# Shaping an antibody against a polyhydroxyalkanoic acid system protein

A lone serine offers its hydroxyl from the middle of a greasy, methionine-rich loop. That loop and the helix after it form much of the site on our target, a polyhydroxyalkanoic acid system protein from Pseudomonadota. The binder is an antibody Fv, numbered sequentially along each chain.

Target sequence: MATIPFDVPHSLGRDEARARIQAGLPKLAEHIPGGGTVSDHWTGTDALTLTIIAMGQSVEAKMDIEDTRIAGTVKVPMMLSMMSGPIADFVKTSAEKMLAKPAA

Starting design: VH: EVQLVESGGGLVQPGGSLRLSCAASGFTFSDYNMNWVRQAPGKGLEWVSYIFLDGSDIYYADSVKGRFTISRDNAKNSLYLQMNSLRAEDTAVYYCARFRLTIDDDFEFVKDAYWGQGTLVTVSS VL: DIVMTQSPLSLPVTPGEPASISCRSSQSLVYLFGLTYLDWYLQKPGQSPQLLIYLVSNRASGVPDRFSGSGSGTDFTLKISRVEAEDVGVYYCMQLVTLPTFGQGTRLEIK

Predicted structure:
Amino acid sequence: MATIPFDVPHSLGRDEARARIQAGLPKLAEHIPGGGTVSDHWTGTDALTLTIIAMGQSVEAKMDIEDTRIAGTVKVPMMLSMMSGPIADFVKTSAEKMLAKPAA
Amino acid sequence: EVQLVESGGGLVQPGGSLRLSCAASGFTFSDYNMNWVRQAPGKGLEWVSYIFLDGSDIYYADSVKGRFTISRDNAKNSLYLQMNSLRAEDTAVYYCARFRLTIDDDFEFVKDAYWGQGTLVTVSS
Amino acid sequence: DIVMTQSPLSLPVTPGEPASISCRSSQSLVYLFGLTYLDWYLQKPGQSPQLLIYLVSNRASGVPDRFSGSGSGTDFTLKISRVEAEDVGVYYCMQLVTLPTFGQGTRLEIK
Repeated sequence: MATIPFDVPHSLGRDEARARIQAGLPKLAEHIPGGGTVSDHWTGTDALTLTIIAMGQSVEAKMDIEDTRIAGTVKVPMMLSMMSGPIADFVKTSAEKMLAKPAA
Repeated sequence: EVQLVESGGGLVQPGGSLRLSCAASGFTFSDYNMNWVRQAPGKGLEWVSYIFLDGSDIYYADSVKGRFTISRDNAKNSLYLQMNSLRAEDTAVYYCARFRLTIDDDFEFVKDAYWGQGTLVTVSS
Repeated sequence: DIVMTQSPLSLPVTPGEPASISCRSSQSLVYLFGLTYLDWYLQKPGQSPQLLIYLVSNRASGVPDRFSGSGSGTDFTLKISRVEAEDVGVYYCMQLVTLPTFGQGTRLEIK
């Protein structure tokens, strides 16, 4: 697995950041270029794992929600290492957009 | 301001060795996958080798497997190609190249590519 | 290995005329995200290659709109609506579904 770290800074505090991420998850699959599915699994209060399936390929994103940032990694099959950039960018940009929008 | 500068080319006898270097500047080198591409005189482009941003994933063209070794030193912003058991058909200009596909804030795909000016390797008796 | 085949290999053209270059792949270039991973590069005389078109039809930064790309699956075309003297060089298609491979090149020349 090729692993790409990413970091999304914020000033919301952990609880607000978590609430915004949780509110944004239902819409995440709508933004997958070319279509796909997303399943989410909270592995801890502030730890989230996303499984993204597109074109028969499975990508895993892990996020730790901290008081001043979301720290995360994206894991892709080694044959997709040349494509790891767009995959990591999708996860990072999605998190940024979720954090920018107040929870409902 | 992205710059890639190759060096280390020259004249070498068949069976000899050379080490090519590519000095990178104007970007965070450790965030990028890197490639070597070569072009024999009067011929087309041929991809040679690829290395992942942390060095953990490496591929070679069949024509160079077992003879060439790609490596990188992220602390020195440098890419290398160790070429052993050189043959006349390895004569080429060797380019280091940075290919990058990204997604912008609107989920639109954007690509750039940067190539150095190349360094000539001549393998001749 | 995906083989990329260009035609023509030599393309003499009068300035102001349109030009068209064909590229065919030995297998589909549709891959991750439902995208088609076909790029075009231009190598002007004495220069390094430069990215011209990516993902079939997107112009790279600074590329004039007289360049356009089209195609799907295995058949692709680069078009220049009105050739200018600065367009002289060798045009390569490249795939990035597997390890990169290039077409043989199409040399565009004036007359």

Every structure and outcome here comes from computation, and none has been measured.

At the start, heavy-chain N33, Y50 and D57 hydrogen-bond to that serine, target S81. CDR-H3 lies along the target helix from P86 to K97, while the light chain meets target L80, M82 and M83 and reaches target P33.

## Step 1

If heavy-chain Y50W+T102A and light-chain L99I were adopted, would they be worth keeping?

Result: No, predicted binding falls sharply.

Heavy-chain Y50 hydrogen-bonds to target S81 and rests on M82, while the other two residues only graze the target. The variant has no reliable pose. Tryptophan's extra bulk and missing hydroxyl may be responsible, but that change is not isolated.

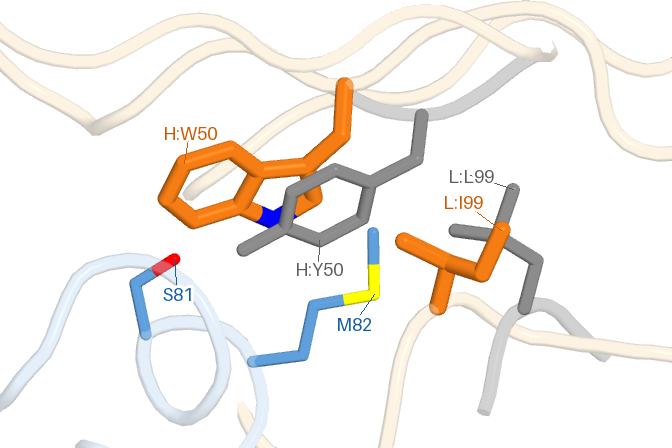
Heavy-chain Y50W and light-chain L99I beside target S81 and M82, with old side chains gray, new ones orange and target residues blue. Each close-up shows one of several predicted models, with close polar atoms joined by dashes; some don't hold up in repeat predictions, and the text doesn't count them.

## Step 2

Would heavy-chain I103M bind better or worse than the current lead, still the starting design?

Result: Better, by prediction, and it becomes the current lead.

This CDR-H3 isoleucine touches target P86 and F90. Methionine keeps F90 and the backbone hydrogen bond to target D89, gives up P86, and adds packing against target P33 and D89. Its longer, flexible chain plausibly bridges the helix and the neighboring loop more easily.

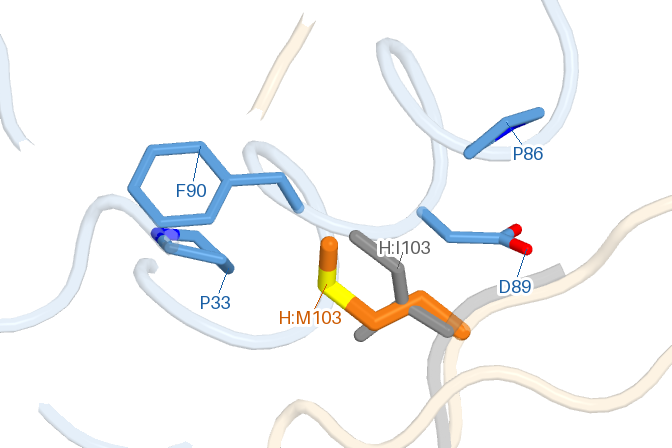
Heavy-chain I103M among target P33, P86, D89 and F90.

## Step 3

Is heavy-chain N33S with light-chain P100R a gain, a loss or neutral?

Result: A large predicted loss.

The shorter serine drops asparagine's hydrogen bond to the target S81 backbone. Arginine still meets target M82, as proline does, but brings charge to a nonpolar partner. Heavy-chain F52 and M103 also lose some packing. Either change could contribute.

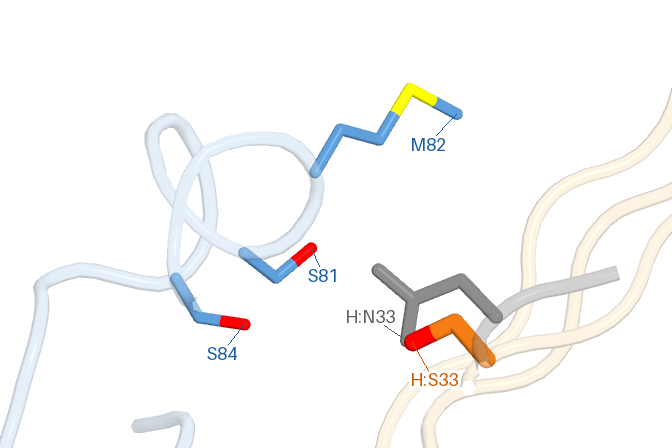
Heavy-chain N33S near target S81, M82 and S84.

## Step 4

Would heavy-chain F107Y with light-chain F33V+V97F make this binder worse or better?

Result: Much worse, as modelled.

In the current lead, heavy-chain F107 nestles among target H31, F90, T93 and K97, and light-chain F33 covers target P33, P86 and I87. Light-chain V97 makes no lasting contact. The variant cannot be placed with confidence, perhaps because one well-packed ring gains a hydroxyl while another disappears.

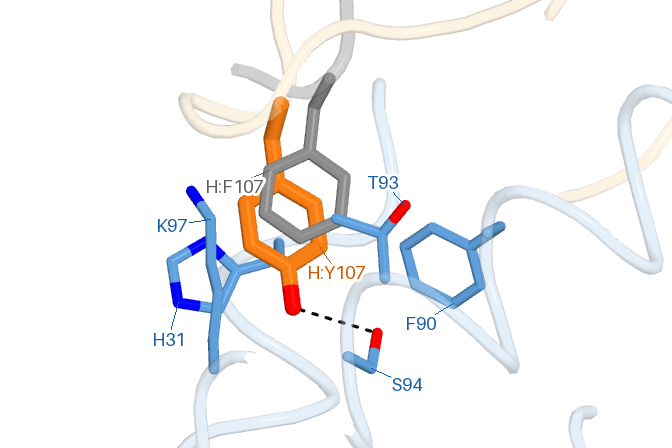
Heavy-chain F107Y with target H31, F90, T93 and K97.

## Step 5

Would heavy-chain M103K with light-chain Y31I be worth adopting?

Result: No, computed binding declines steeply.

Heavy-chain M103 lies against target P33, D89 and F90, and light-chain Y31 against target L80. No dependable pose emerges after the changes. Lysine might pair with target D89, but burying its charge beside proline and phenylalanine could cost more. The lost tyrosine ring may also matter.

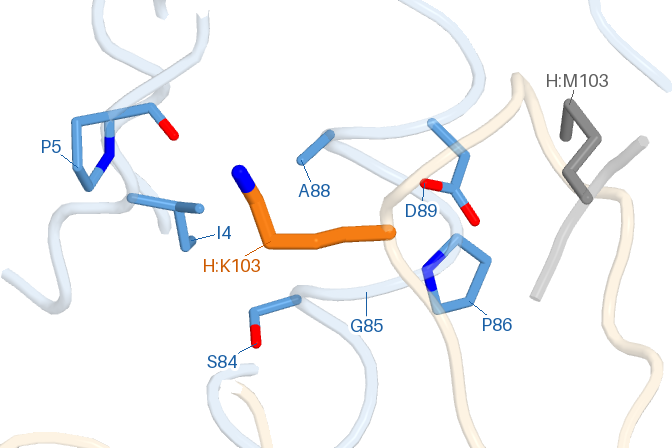
Heavy-chain M103K overlaid on the current lead's pose, near target S84, P86 and D89.

## Step 6

Does heavy-chain T102S+F107M with light-chain L99F bind better or worse than the current lead?

Result: Far worse, in the prediction.

Heavy-chain T102 only brushes target D89, as light-chain L99 does target M82. Suspicion therefore falls on removing the heavy-chain F107 ring from the target helix, although a triple change with an uncertain pose cannot establish that.

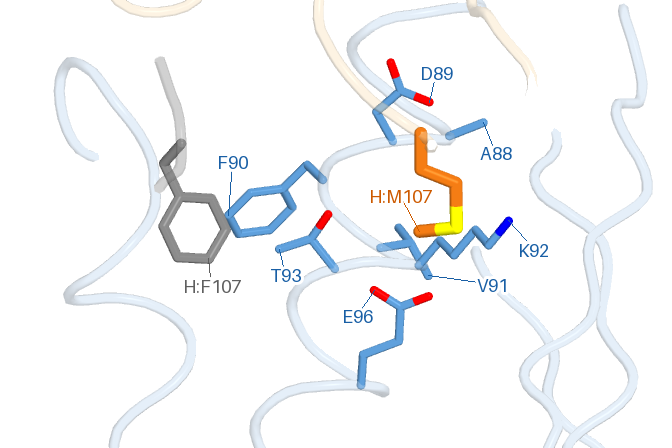
Heavy-chain F107M overlaid on the current lead's pose, by target D89, F90 and T93.

## Step 7

How would you label heavy-chain Y50K+Y59F: gain, loss or neutral?

Result: Loss, and the computed drop is large.

Both CDR-H2 tyrosines make hydrogen bonds in the current lead, Y50 to target S81 and Y59 to the target M78 backbone. The changes remove both hydroxyls and the ring against target M82, which may be why the variant finds no convincing pose.

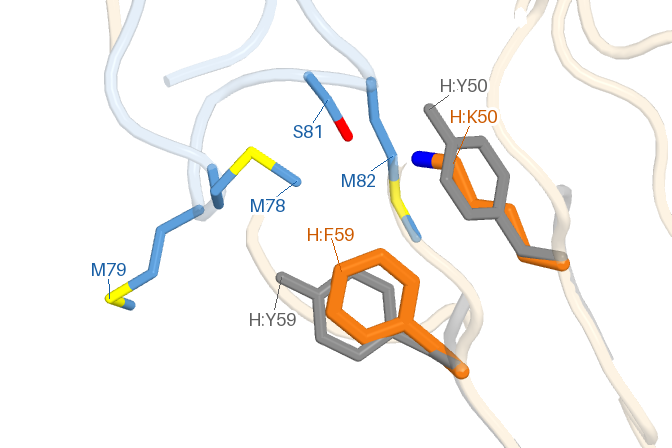
Heavy-chain Y50K+Y59F overlaid on the current lead's pose, with target M78, M79, S81 and M82.

## Step 8

Suppose we make heavy-chain D57E+M103L and light-chain Y31N: is the binder worse or better?

Result: Worse, by prediction.

Glutamate keeps target M78 but loses aspartate's hydrogen bond to S81, and heavy-chain N33 and Y50 lose theirs to the S81 backbone. Leucine retains target P33 and F90. Asparagine gives up tyrosine's contact with target L80 and merely skims M83. New packing by light-chain F33 and L35 apparently does not compensate.

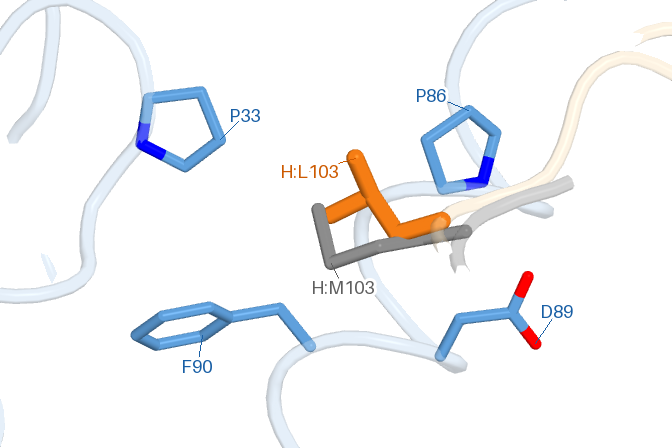
Heavy-chain M103L among target P33, P86, D89 and F90.

## Step 9

If heavy-chain D105K were adopted, would it earn its place?

Result: Not especially. Predicted binding barely moves, and the current lead stays.

Aspartate sits near the like charge of target E96. Lysine forms a salt bridge there and keeps the backbone hydrogen bond to target K97. The contacts do not explain the flat outcome, though water often screens exposed charge pairs.

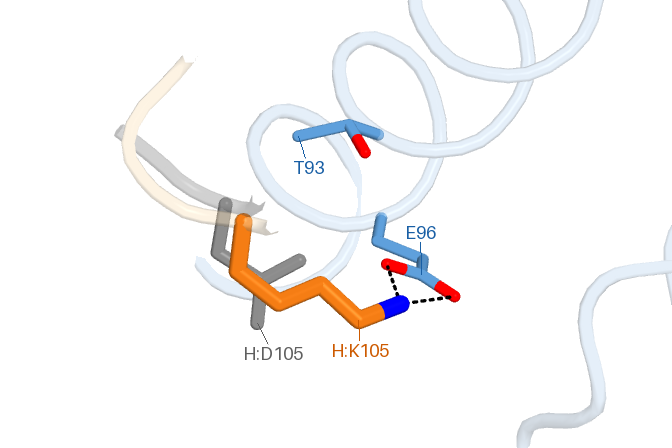
Heavy-chain D105K beside target T93 and E96.

## Step 10

Would heavy-chain M103Y with light-chain V97W bind better or worse than the current lead?

Result: Much worse, as computed.

A rigid ring replaces the methionine fitted between target P33 and F90, and a bulky tryptophan enters a position with no stable target contact. Either could cause crowding, but the pose is too uncertain to tell.

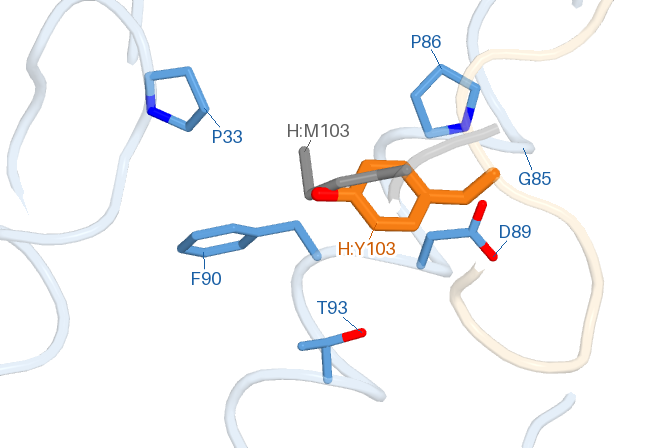
Heavy-chain M103Y overlaid on the current lead's pose, near target P33, P86, D89 and F90.

## Step 11

Does heavy-chain F52L count as a gain, a loss or neutral?

Result: A predicted loss.

Phenylalanine spans target A2 and I4 on a strand, along with S81 and S84. Leucine only grazes A2 and S81, and heavy-chain N33 and Y50 each lose a hydrogen bond to S81. The broad ring seems both to fill space and to steady its polar neighbors.

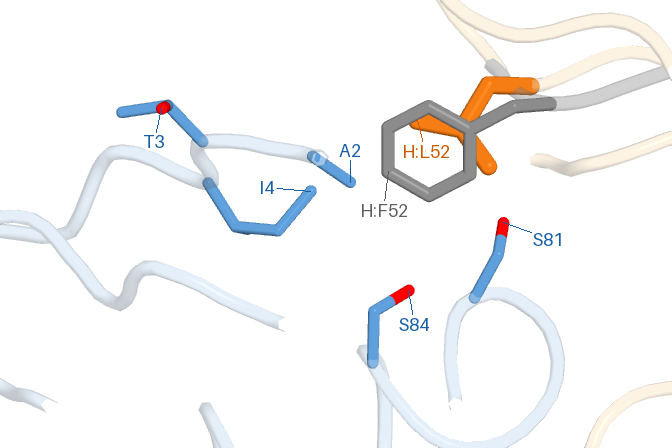
Heavy-chain F52L with target A2, I4, S81 and S84.

## Step 12

Would heavy-chain F109Y make the binder worse or better?

Result: Far worse, in the model.

Phenylalanine lies against target P33 and P86, and adding a hydroxyl is enough to leave no trustworthy pose. This nonpolar spot may offer the hydroxyl neither room nor a hydrogen-bond partner.

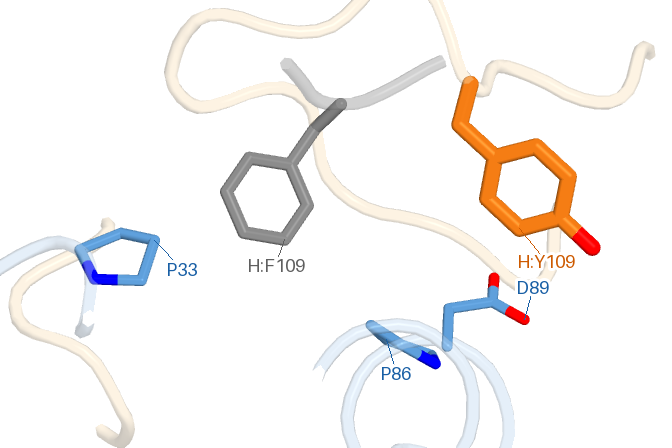
Heavy-chain F109Y overlaid on the current lead's pose, beside target P33, P86 and D89.

## Step 13

Would heavy-chain F52Q+F107E be worth keeping?

Result: No, expected binding drops a long way.

Polar side chains replace the rings facing target A2 and I4 on the strand and target F90 and T93 on the helix, and the pose becomes unreliable. Lost aromatic packing likely outweighs any attraction between glutamate and target K97.

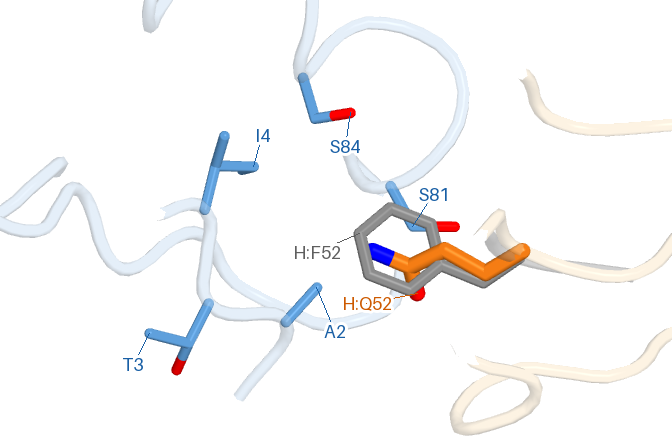
Heavy-chain F52Q overlaid on the current lead's pose, near target A2, I4, S81 and S84.

## Step 14

Does light-chain F33I bind better or worse than the current lead?

Result: Far worse, by prediction.

This CDR-L1 phenylalanine covers target P33, P86 and I87 while its backbone hydrogen-bonds to that of target G34. Isoleucine yields no credible pose. Since it too is hydrophobic, the ring's reach and flat shape probably matter.

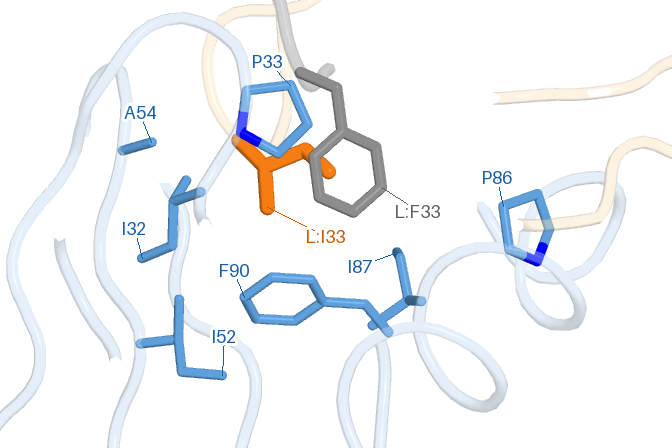
Light-chain F33I among target P33, P86, I87 and F90.

## Step 15

Is heavy-chain T102V with light-chain L99F a gain, a loss or neutral?

Result: A predicted gain, and this variant becomes the current lead.

Valine, like threonine, only brushes target D89. Phenylalanine turns a glancing touch on target M82 into real packing, and light-chain L96 joins in, although heavy-chain D57 and F109 lose some contact. Enclosing M82 is the likelier benefit, but neither change is isolated. Light-chain L99F also appears in step 6, so its companions evidently matter.

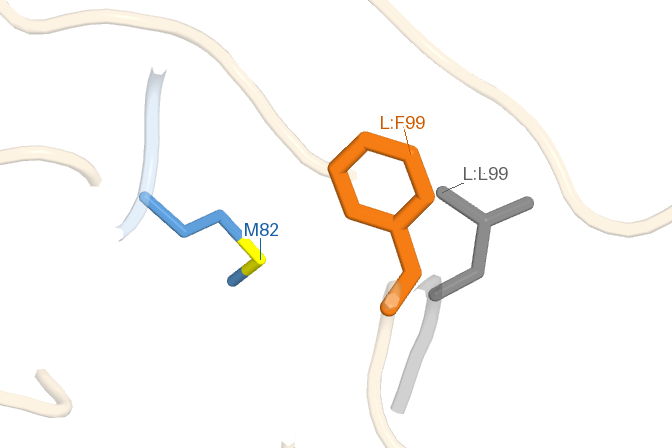
Light-chain L99F beside target M82.

## Step 16

Would heavy-chain L101F+D105K with light-chain L32I leave the binder worse or better?

Result: Better, as modelled, and all three changes enter the current lead.

Phenylalanine keeps leucine's contact with target P86 and adds M83, which light-chain Y31 now also meets. Isoleucine trades target I87 for L80. Lysine keeps the backbone bond to target K97 without a salt bridge, and heavy-chain N33 loses its bond to target S81. Fuller coverage of the greasy loop may explain the gain, though no single change can claim it.

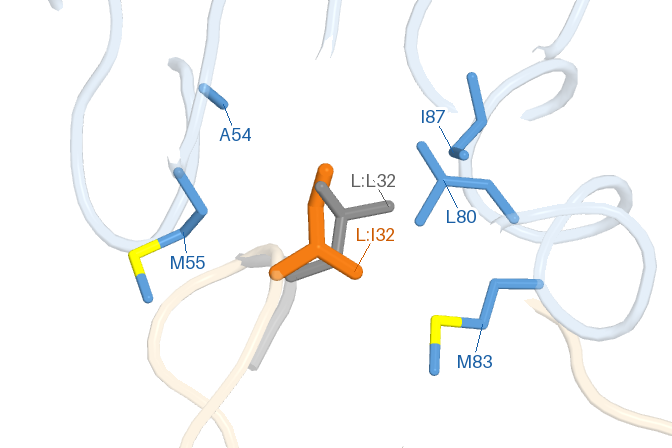
Light-chain L32I among target A54, L80, M83 and I87.

## Step 17

If light-chain L96I were adopted, would it be worth keeping?

Result: Not especially. Computed binding is about the same, so the current lead stays.

Leucine skims target M82 and M83, whereas isoleucine settles against M82 alone. Rearranging the same nonpolar bulk seems to be an even trade.

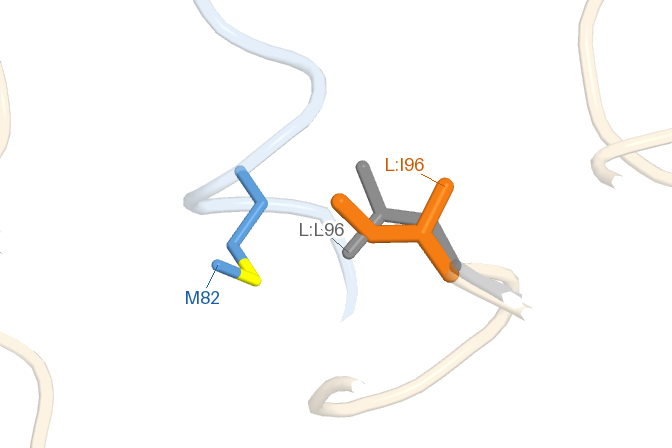
Light-chain L96I beside target M82.

## What does this target want?

The best design carries heavy-chain L101F+T102V+I103M+D105K and light-chain L32I+L99F. It is predicted to bind far better than the start, with a confidently modelled interface.

Final design: VH: EVQLVESGGGLVQPGGSLRLSCAASGFTFSDYNMNWVRQAPGKGLEWVSYIFLDGSDIYYADSVKGRFTISRDNAKNSLYLQMNSLRAEDTAVYYCARFRFVMDKDFEFVKDAYWGQGTLVTVSS VL: DIVMTQSPLSLPVTPGEPASISCRSSQSLVYIFGLTYLDWYLQKPGQSPQLLIYLVSNRASGVPDRFSGSGSGTDFTLKISRVEAEDVGVYYCMQLVTFPTFGQGTRLEIK

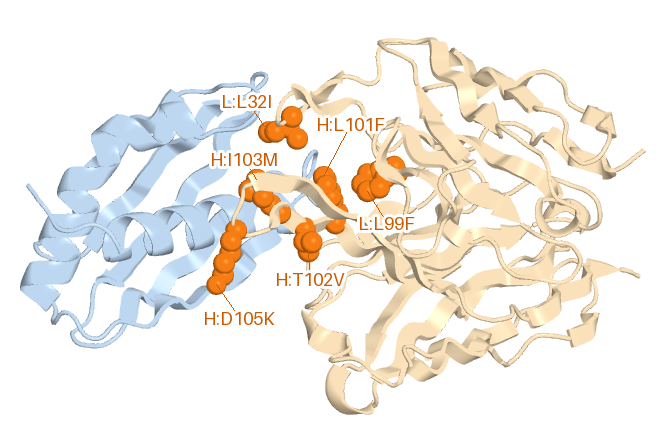
The whole final complex, with the target pale blue, the binder pale orange and side chains that differ from the start as orange spheres.

The predictions favor broad nonpolar coverage around a small polar anchor. Single changes support phenylalanine at heavy-chain 52, facing the target strand, and at heavy-chain 109 and light-chain 33, facing target P33 and P86. They also support flexible methionine over isoleucine at heavy-chain 103.

Combined changes point, less certainly, to phenylalanine at heavy-chain 107 against the helix, and to rings at heavy-chain 101 and light-chain 31 and 99 around target L80, M82 and M83. They likewise favor tyrosine at heavy-chain 50, which hydrogen-bonds to target S81.

The predictions discourage trading the key rings for aliphatic side chains, adding a hydroxyl at heavy-chain 109 and, probably, placing charge against nonpolar patches. A salt bridge to target E96 offers little predicted benefit by itself.